The target was a G domain-containing protein from the fungal family Orbiliaceae, or possibly one domain of it. The site combined a helical patch with neighbouring loops and a short stretch of strand, and facing it was a 64-residue minibinder.

Target sequence: MQQIRILGAPGTGKKTLIGNLMMSCGIGLSTMEKLQRNGIQKYDQISEFFSKENIPLSFETSSGAWEITETNDSDVLFYVLDASTNPEANTMDFKIAGDATTGILERCSRVILVVNKMDKVDWSAEQFQLIVSQATGEIQGTGIAIKKLATVAVSALHGNNIIQKSGDPMWRTLVQTLDLGSIL

Starting binder: MRNRRAHIEEIYDERDGRDYRIVFRLDEDGRPEFPLRAYVDDDDGEFTIMFFHSEDEFRRRFAR

Predicted starting complex, target first:
């Protein structure tokens, strides 16, 4: 089972992304029934509910099984960015709270930049590229070599370009991007 | 062993004007495994969950 660490500034939609991944990747029937019985109707509530019920944040793709964890030694880092903000305001932080010396990039060599909220910018390719260019520059500025960097455009709130392509972008979905890196 | 992937189909329901997402896996014969999970997005990232426990139940909901 491969592990994913998810980072991003507050308000970028990390919990919504996690929730939509769980729903879109076919969580088990008993878990679906628990969500319904407990009145869970928001994607951003799913991760906390799973924690309360001791249900792992795991899902399957064509490349295998994945788990979202809080560890710094994950196989893949998802860094969530907000497409609706000024690119210069998307300052990245690779440190863990309470650990000023540990950087995730030093331990996780595969990075996927997840540019969220593309619906708020009408799926503008120009805005996507501005956000990616700024983030890439920040990664380069760390001086830490990473093996693979991929980028993906999503709307976690609407579930667009996670598994099923939206009508606008020509880019690979998040799941396609995750799977492609597993076979290379 | 390749992992089985989830299939997502969108079904537009003319009665309420909403797109339903039907999530299922296929069995060895290429047929959808029941029960089917279905959900539909409401405003502000809310969703409603429902299940279809048989093909007859599914067809009754979405019959033309």
């Amino acid at each position: 089972m491969q592990q994913i660490r998810i980072l991003g500034a507050p308000g970028t939609g990390k919990k919504t992304l996690i929730g939509n991944l769980m729903m879109s990747c076919g969580i088990g029937l008993s878990t679906m029934e628990k969500l319904q019985r407990n009145g869970i109707q928001k994607y951003d509530q799913i991760s906390e509910f799973f924690s309360k019920e001791n249900i792992p944040l795991s899902f399957e793709t064509s490349s295998g099984a994945w788990e979202i964890t809080e560890t710094n030694d994950s196989d893949v880092l998802f860094y969530v960015l907000d497409a609706s903000t000024n690119p210069e305001a998307n300052t990245m932080d690779f440190k863990i709270a309470g650990d000023a010396t540990t950087g995730i990039l030093e331990r996780c060599s595969r990075v996927i930049l997840v540019v969220n909220k593309m619906d708020k910018v009408d799926w503008s390719a120009e805005q996507f590229q501005l956000i990616v260019s700024q983030a890439t520059g920040e990664i380069q500025g760390t001086g830490i070599a990473i093996k693979k960097l991929a980028t993906v455009a999503v709307s976690a709130l609407h579930g667009n370009n996670i598994i099923q392509k939206s009508g606008d972008p020509m880019w690979r979905t998040l799941v396609q991007t995750l799977d492609l890196g597993s076979i290379l | 062993m390749r992992n089985r992937r989830a299939h997502i189909e969108e079904i537009y329901d003319e009665r309420d004007g909403r797109d339903y997402r039907i999530v299922f896996r296929l069995d060895e014969d290429g047929r959808p495994e029941f029960p089917l999970r279905a959900y539909v997005d409401d405003d502000d990232g809310e969703f409603t969950i429902m299940f279809f426990h048989s093909e007859d139940e599914f067809r009754r909901r979405f019959a033309r």

Every structure and binding outcome here was computed, and none was measured in an experiment. Each mutant was built from the incumbent, the best design at that point, and compared with it.

The first mutant paired p.Arg25Val with p.Phe47Leu. The binder's loop residue Arg25 had hydrogen-bonded to the backbone of target Gly26. Phe47, on the binder's fourth strand, had nestled against target Met23, Ile40, Gln41, Lys42, Tyr43 and Ile46, sharing a backbone hydrogen bond with Gln41. Predicted binding was far weaker. No reliable pose emerged, and the effects of the two swaps could not be separated.

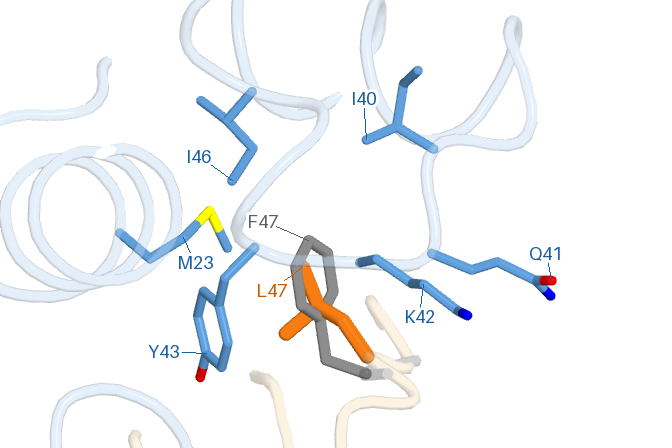
The p.Phe47Leu swap, with the old side chain in gray, the new one in orange and target residues, including Met23, Tyr43 and Ile46, in blue. Dashes in these pictures mark polar contacts in a single prediction; the discussion ignores those that don't recur across predictions.

Next came p.Asn3His with p.Phe47Ser, changing a binder loop residue that had grazed target Glu60 along with the same phenylalanine. This mutant underperformed badly in silico. Its placement was uncertain, though a small, polar serine would plausibly leave the ring's partners uncovered.

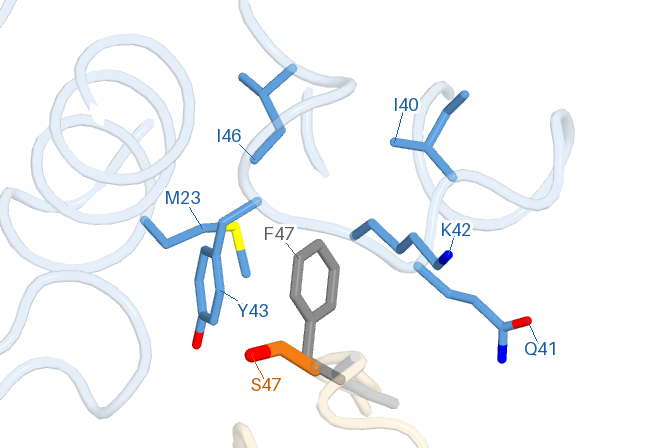
The p.Phe47Ser swap, laid onto the earlier pose beside target Met23, Ile40, Tyr43 and Ile46.

A single swap, p.Asn3Asp, revisited the binder's faint contact with target Glu60. It was predicted to be neutral, and the incumbent stayed. Aspartate found no steady partner, suggesting that this position mattered little, although binder Tyr39 picked up contacts with target Met23 and Met32.

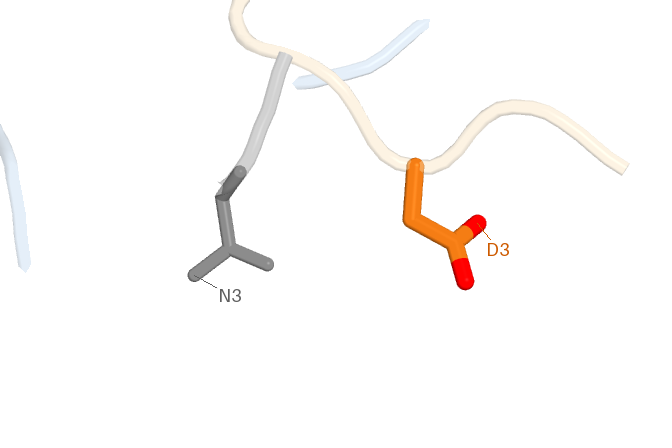
The p.Asn3Asp swap, with the old binder laid onto the new pose and no target residue near enough to draw.

With p.Arg25Leu and p.Phe47Tyr, the swaps again fell on the arginine bonded to target Gly26 and the ring beside target Tyr43. The mutant was predicted to bind worse. Tyrosine adds only a hydroxyl to phenylalanine, but without a trustworthy pose, neither that addition nor the missing arginine could be singled out.

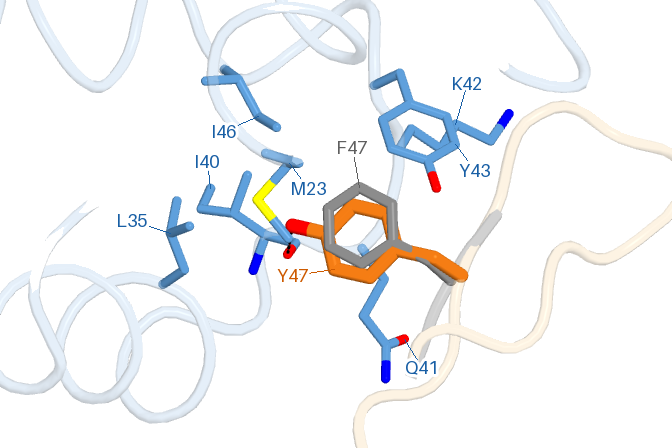
The p.Phe47Tyr swap among target Met23, Leu35, Ile40, Tyr43 and Ile46.

The swap p.Gly45Pro altered a binder loop residue whose backbone had hydrogen-bonded to that of target Tyr43. It was predicted to be strongly deleterious. The complex could not be modelled with confidence, but chemistry offered a likely reason: proline lacks a backbone amide hydrogen and cannot adopt many of the conformations open to glycine.

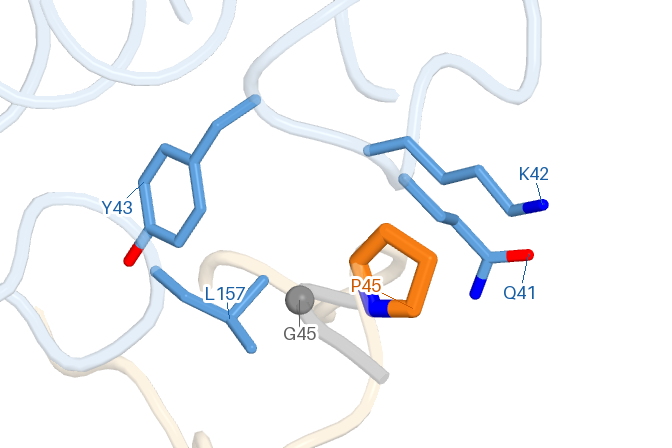
The p.Gly45Pro swap, laid onto the earlier pose near target Gln41, Lys42, Tyr43 and Leu157.

On the binder's second strand, p.Arg21Lys replaced an arginine that had hydrogen-bonded to the backbone of target His158. Predicted binding hardly moved, and the swap was not kept. Lysine only brushed His158, so that hydrogen bond was probably dispensable.

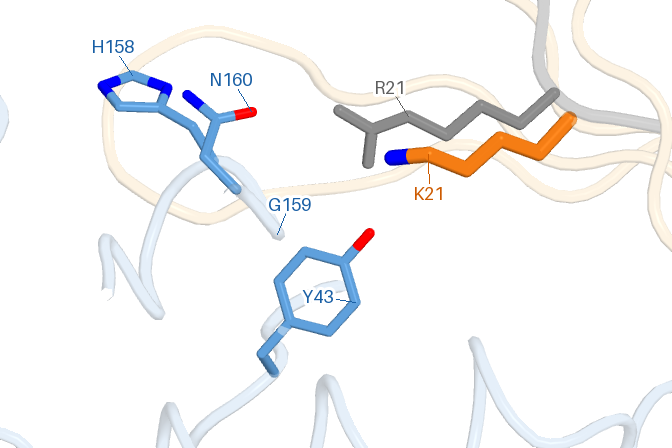
The p.Arg21Lys swap with target Tyr43, His158, Gly159 and Asn160.

On the third strand, p.Arg37Phe replaced an arginine that had rested against target Met32. The modelled interface improved, and this mutant became the incumbent. The ring lay across target Leu29, Met32 and Glu33, a partly greasy helical surface that probably suited it better than a charged side chain. The gain came despite lost contacts between binder Arg21, Pro35 and Ile49 and target His158, Leu29 and Met23, respectively.

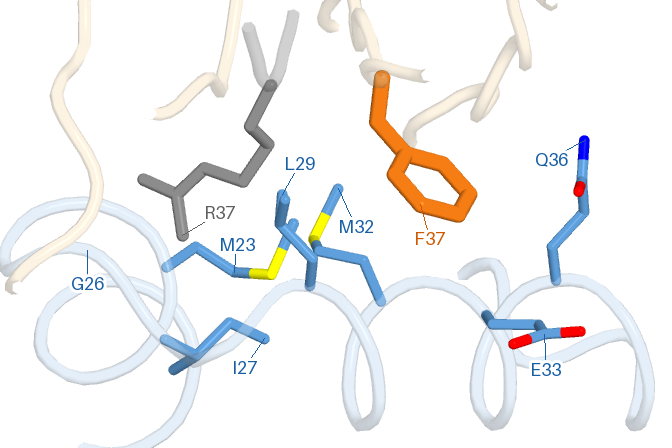
The p.Arg37Phe swap facing target Leu29, Met32, Glu33 and Gln36.

Another mutant combined p.Arg5Phe, in a loop near the binder's N terminus, with p.Phe51Arg on the fourth strand. In the incumbent, Arg5 had only skimmed target Thr61, and Phe51 had scarcely reached target Gln36. The pair outperformed in silico, and both were carried forward. Phe5 settled against target Gly26, Ile27, Ser58, Phe59 and Glu60, while Arg51 formed a salt bridge with target Glu33 and leaned on Gln36. Binder Ala6 gained a backbone hydrogen bond with target Ile27 and contact with Leu29, though binder Ile49 lost its hydrogen bond to target Gln36. Anchoring the loop may have helped, but neither swap was tested alone.

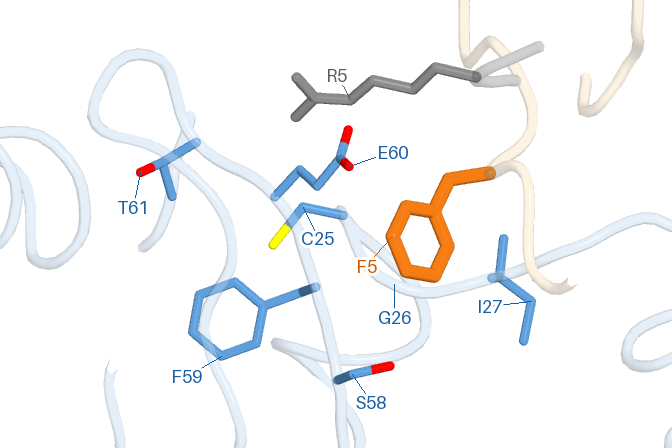
The p.Arg5Phe swap beside target Gly26, Ile27, Ser58, Phe59 and Glu60.

Then p.Phe24Thr accompanied p.Phe47Leu. Binder Phe24, on the second strand, had made glancing contact with target Leu29, while Phe47 still occupied its patch around target Tyr43. Predicted binding fell sharply. Thr24 remained at the fringe, and Leu47 kept the backbone bond to target Gln41 but no longer reached Met23, Ile40 or Ile46. Binder Phe5 and Tyr39 also lost contacts. Leucine was probably too small for this patch, although the threonine might also have disturbed the binder's fold.

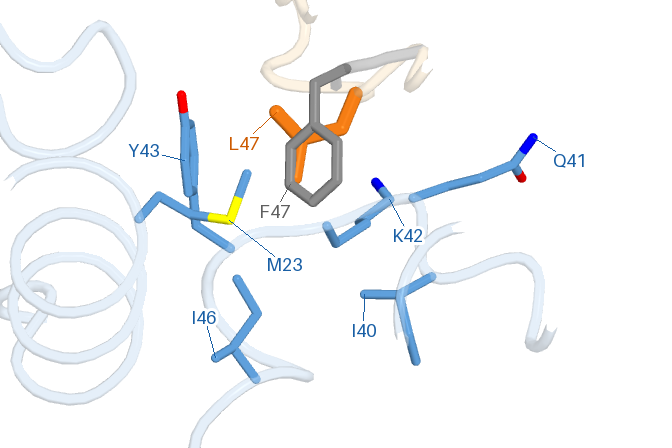
The p.Phe47Leu swap with target Met23, Ile40, Gln41, Tyr43 and Ile46.

The swap p.Asp41Met changed a third-strand aspartate that had both touched and hydrogen-bonded to target Tyr43. The mutant was predicted to bind far worse. Methionine reached target Tyr43, Leu157 and His158 but made no hydrogen bond, and binder Phe5 slipped from target Gly26, Ser58 and Phe59. Broader nonpolar contact apparently could not replace a well-placed polar one.

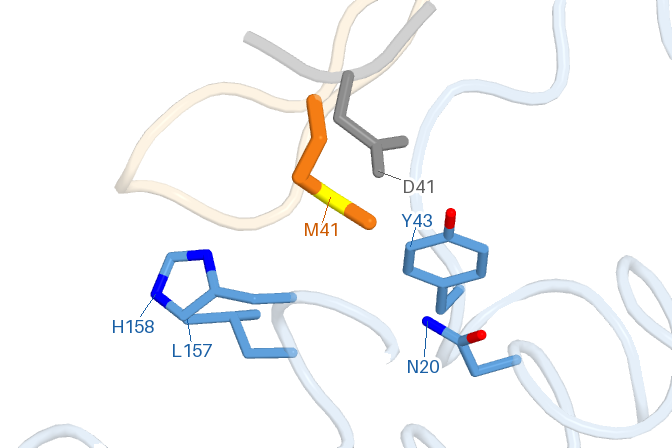
The p.Asp41Met swap near target Asn20, Tyr43, Leu157 and His158.

On the fourth strand, p.Glu46Tyr replaced a glutamate lying against target Lys42. The computed result was essentially unchanged, so the incumbent stood. Tyrosine touched both Gln41 and Lys42 on the target, and binder Val23 and Tyr39 added contacts, while Phe5 drew away from the target's strand. Gains and losses may have cancelled, but the negative charge did not seem essential.

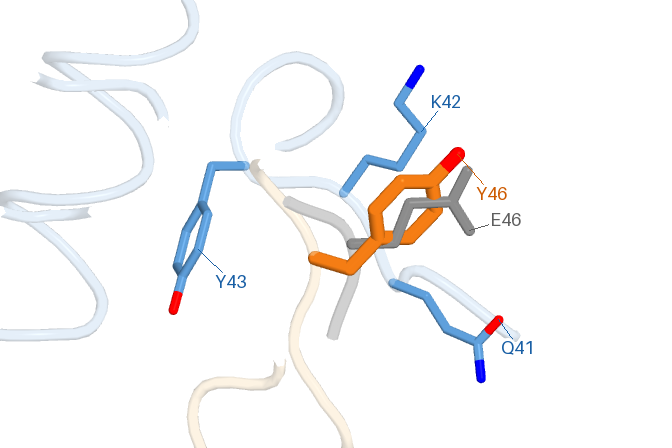
The p.Glu46Tyr swap alongside target Gln41, Lys42 and Tyr43.

The next pairing was p.Ile8Thr with p.Tyr39Ile. Ile8, on the binder's first strand, had sat against target Ser24, and Tyr39, on the third, had touched target Met23 and hydrogen-bonded to its backbone. The modelled interface deteriorated. Thr8 had no lasting contact, while Ile39 met target Met23 and Met32 without the hydrogen bond. Binder Arg21 bonded to that backbone instead, but Phe5 lost some packing and Arg51 came near the like-charged target Arg37. Either swap could have caused the decline.

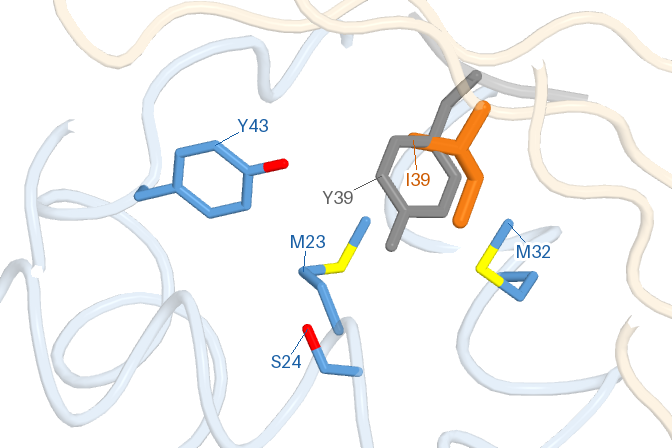
The p.Tyr39Ile swap with target Met23, Ser24, Met32 and Tyr43.

In another mutant, p.Val23Tyr joined p.Tyr39Met. Binder Val23, on the second strand, had touched target Met32, and Tyr39 had held its bond to the backbone of target Met23. The combination was predicted to be beneficial and became the incumbent. Binder Tyr23 now made the hydrogen bond to that backbone and pressed against target Met23, Ile27 and Met32. Binder Met39 kept contact with target Met23, although Phe47 lost it. The swaps may have worked together, moving the bonding tyrosine to a spot where it covered more hydrophobic surface.

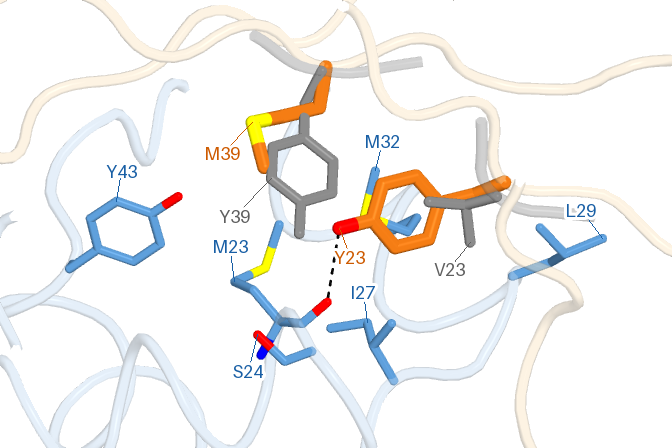
The p.Val23Tyr and p.Tyr39Met swaps around target Met23, Ile27, Met32 and Tyr43.

The swaps p.Ile8Ser and p.Phe47Tyr changed the binder's contact with target Ser24 and its ring against target Ile40, Gln41, Lys42, Tyr43 and Ile46. Predicted binding was weaker. Ser8 made no steady contact, and binder Phe5 lost target Ile27. Yet Tyr47 kept the ring's partners and added a hydrogen bond to the backbone of target Ile40, while binder Arg21 gained one to target Met23. Losing Ile8 was a plausible cause, but tyrosine could not be cleared, since both mutants carrying Tyr47 underperformed.

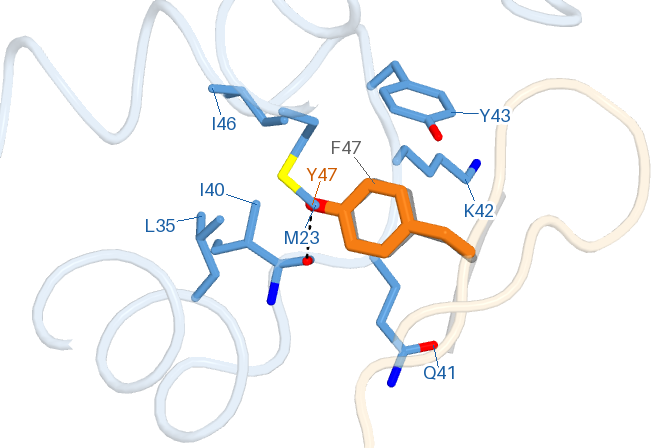
The p.Phe47Tyr swap amid target Ile40, Gln41, Lys42, Tyr43 and Ile46.

The swap p.Arg51Glu reversed the charge of the binder residue that had formed a salt bridge with target Glu33. It performed about as well as the incumbent in silico and was not adopted. Glu51 merely grazed target Gln36. The salt bridge therefore seemed to add little, hinting that the earlier paired gain owed more to Phe5, or to removing Phe51.

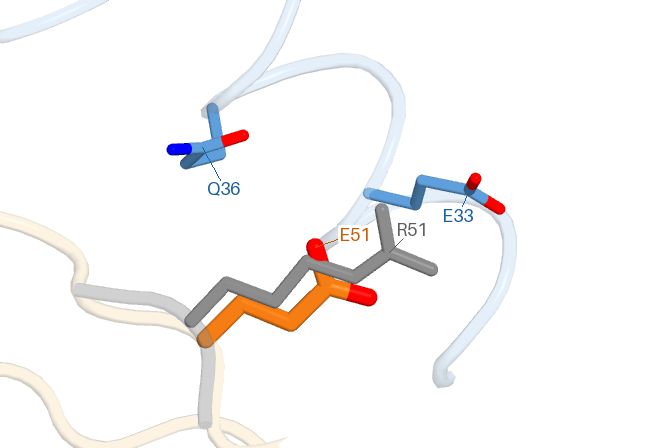
The p.Arg51Glu swap with target Glu33 and Gln36.

The best design overall carried p.Arg5Phe, p.Val23Tyr, p.Arg37Phe, p.Tyr39Met and p.Phe51Arg. It was predicted to bind far better than the start, with a confidently modelled interface.

Final binder: MRNRFAHIEEIYDERDGRDYRIYFRLDEDGRPEFPLFAMVDDDDGEFTIMRFHSEDEFRRRFAR

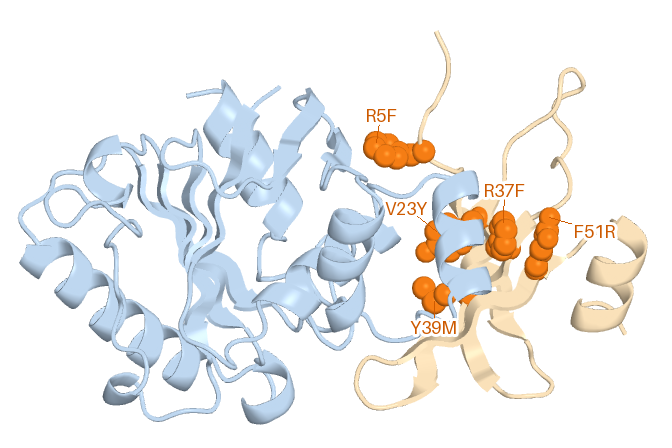
The whole final complex, with the target in pale blue, the binder in pale orange and side chains that differ from the start as orange spheres.

Against this target, the predictions favored aromatic side chains over hydrophobic patches, held in register by hydrogen bonds. The clearest case was binder Phe37 across target Leu29 and Met32. Paired swaps also supported binder Phe5 near target Ile27 and Phe59, and binder Tyr23 with Met39 around target Met23. Near target Tyr43, the predictions favored keeping the binder's Asp41 for its hydrogen bond, Gly45 for its backbone and Phe47 for its ring.

They disfavored methionine at binder position 41 and proline at 45. Every mutant that replaced Phe47 or put a small polar residue in place of Ile8 also underperformed, though always with a second swap present. Binder positions 3, 21, 46 and 51 tolerated the single swaps tried, so the predictions favored well-fitted rings and preserved hydrogen bonds at target Tyr43 over tuning charges at the rim.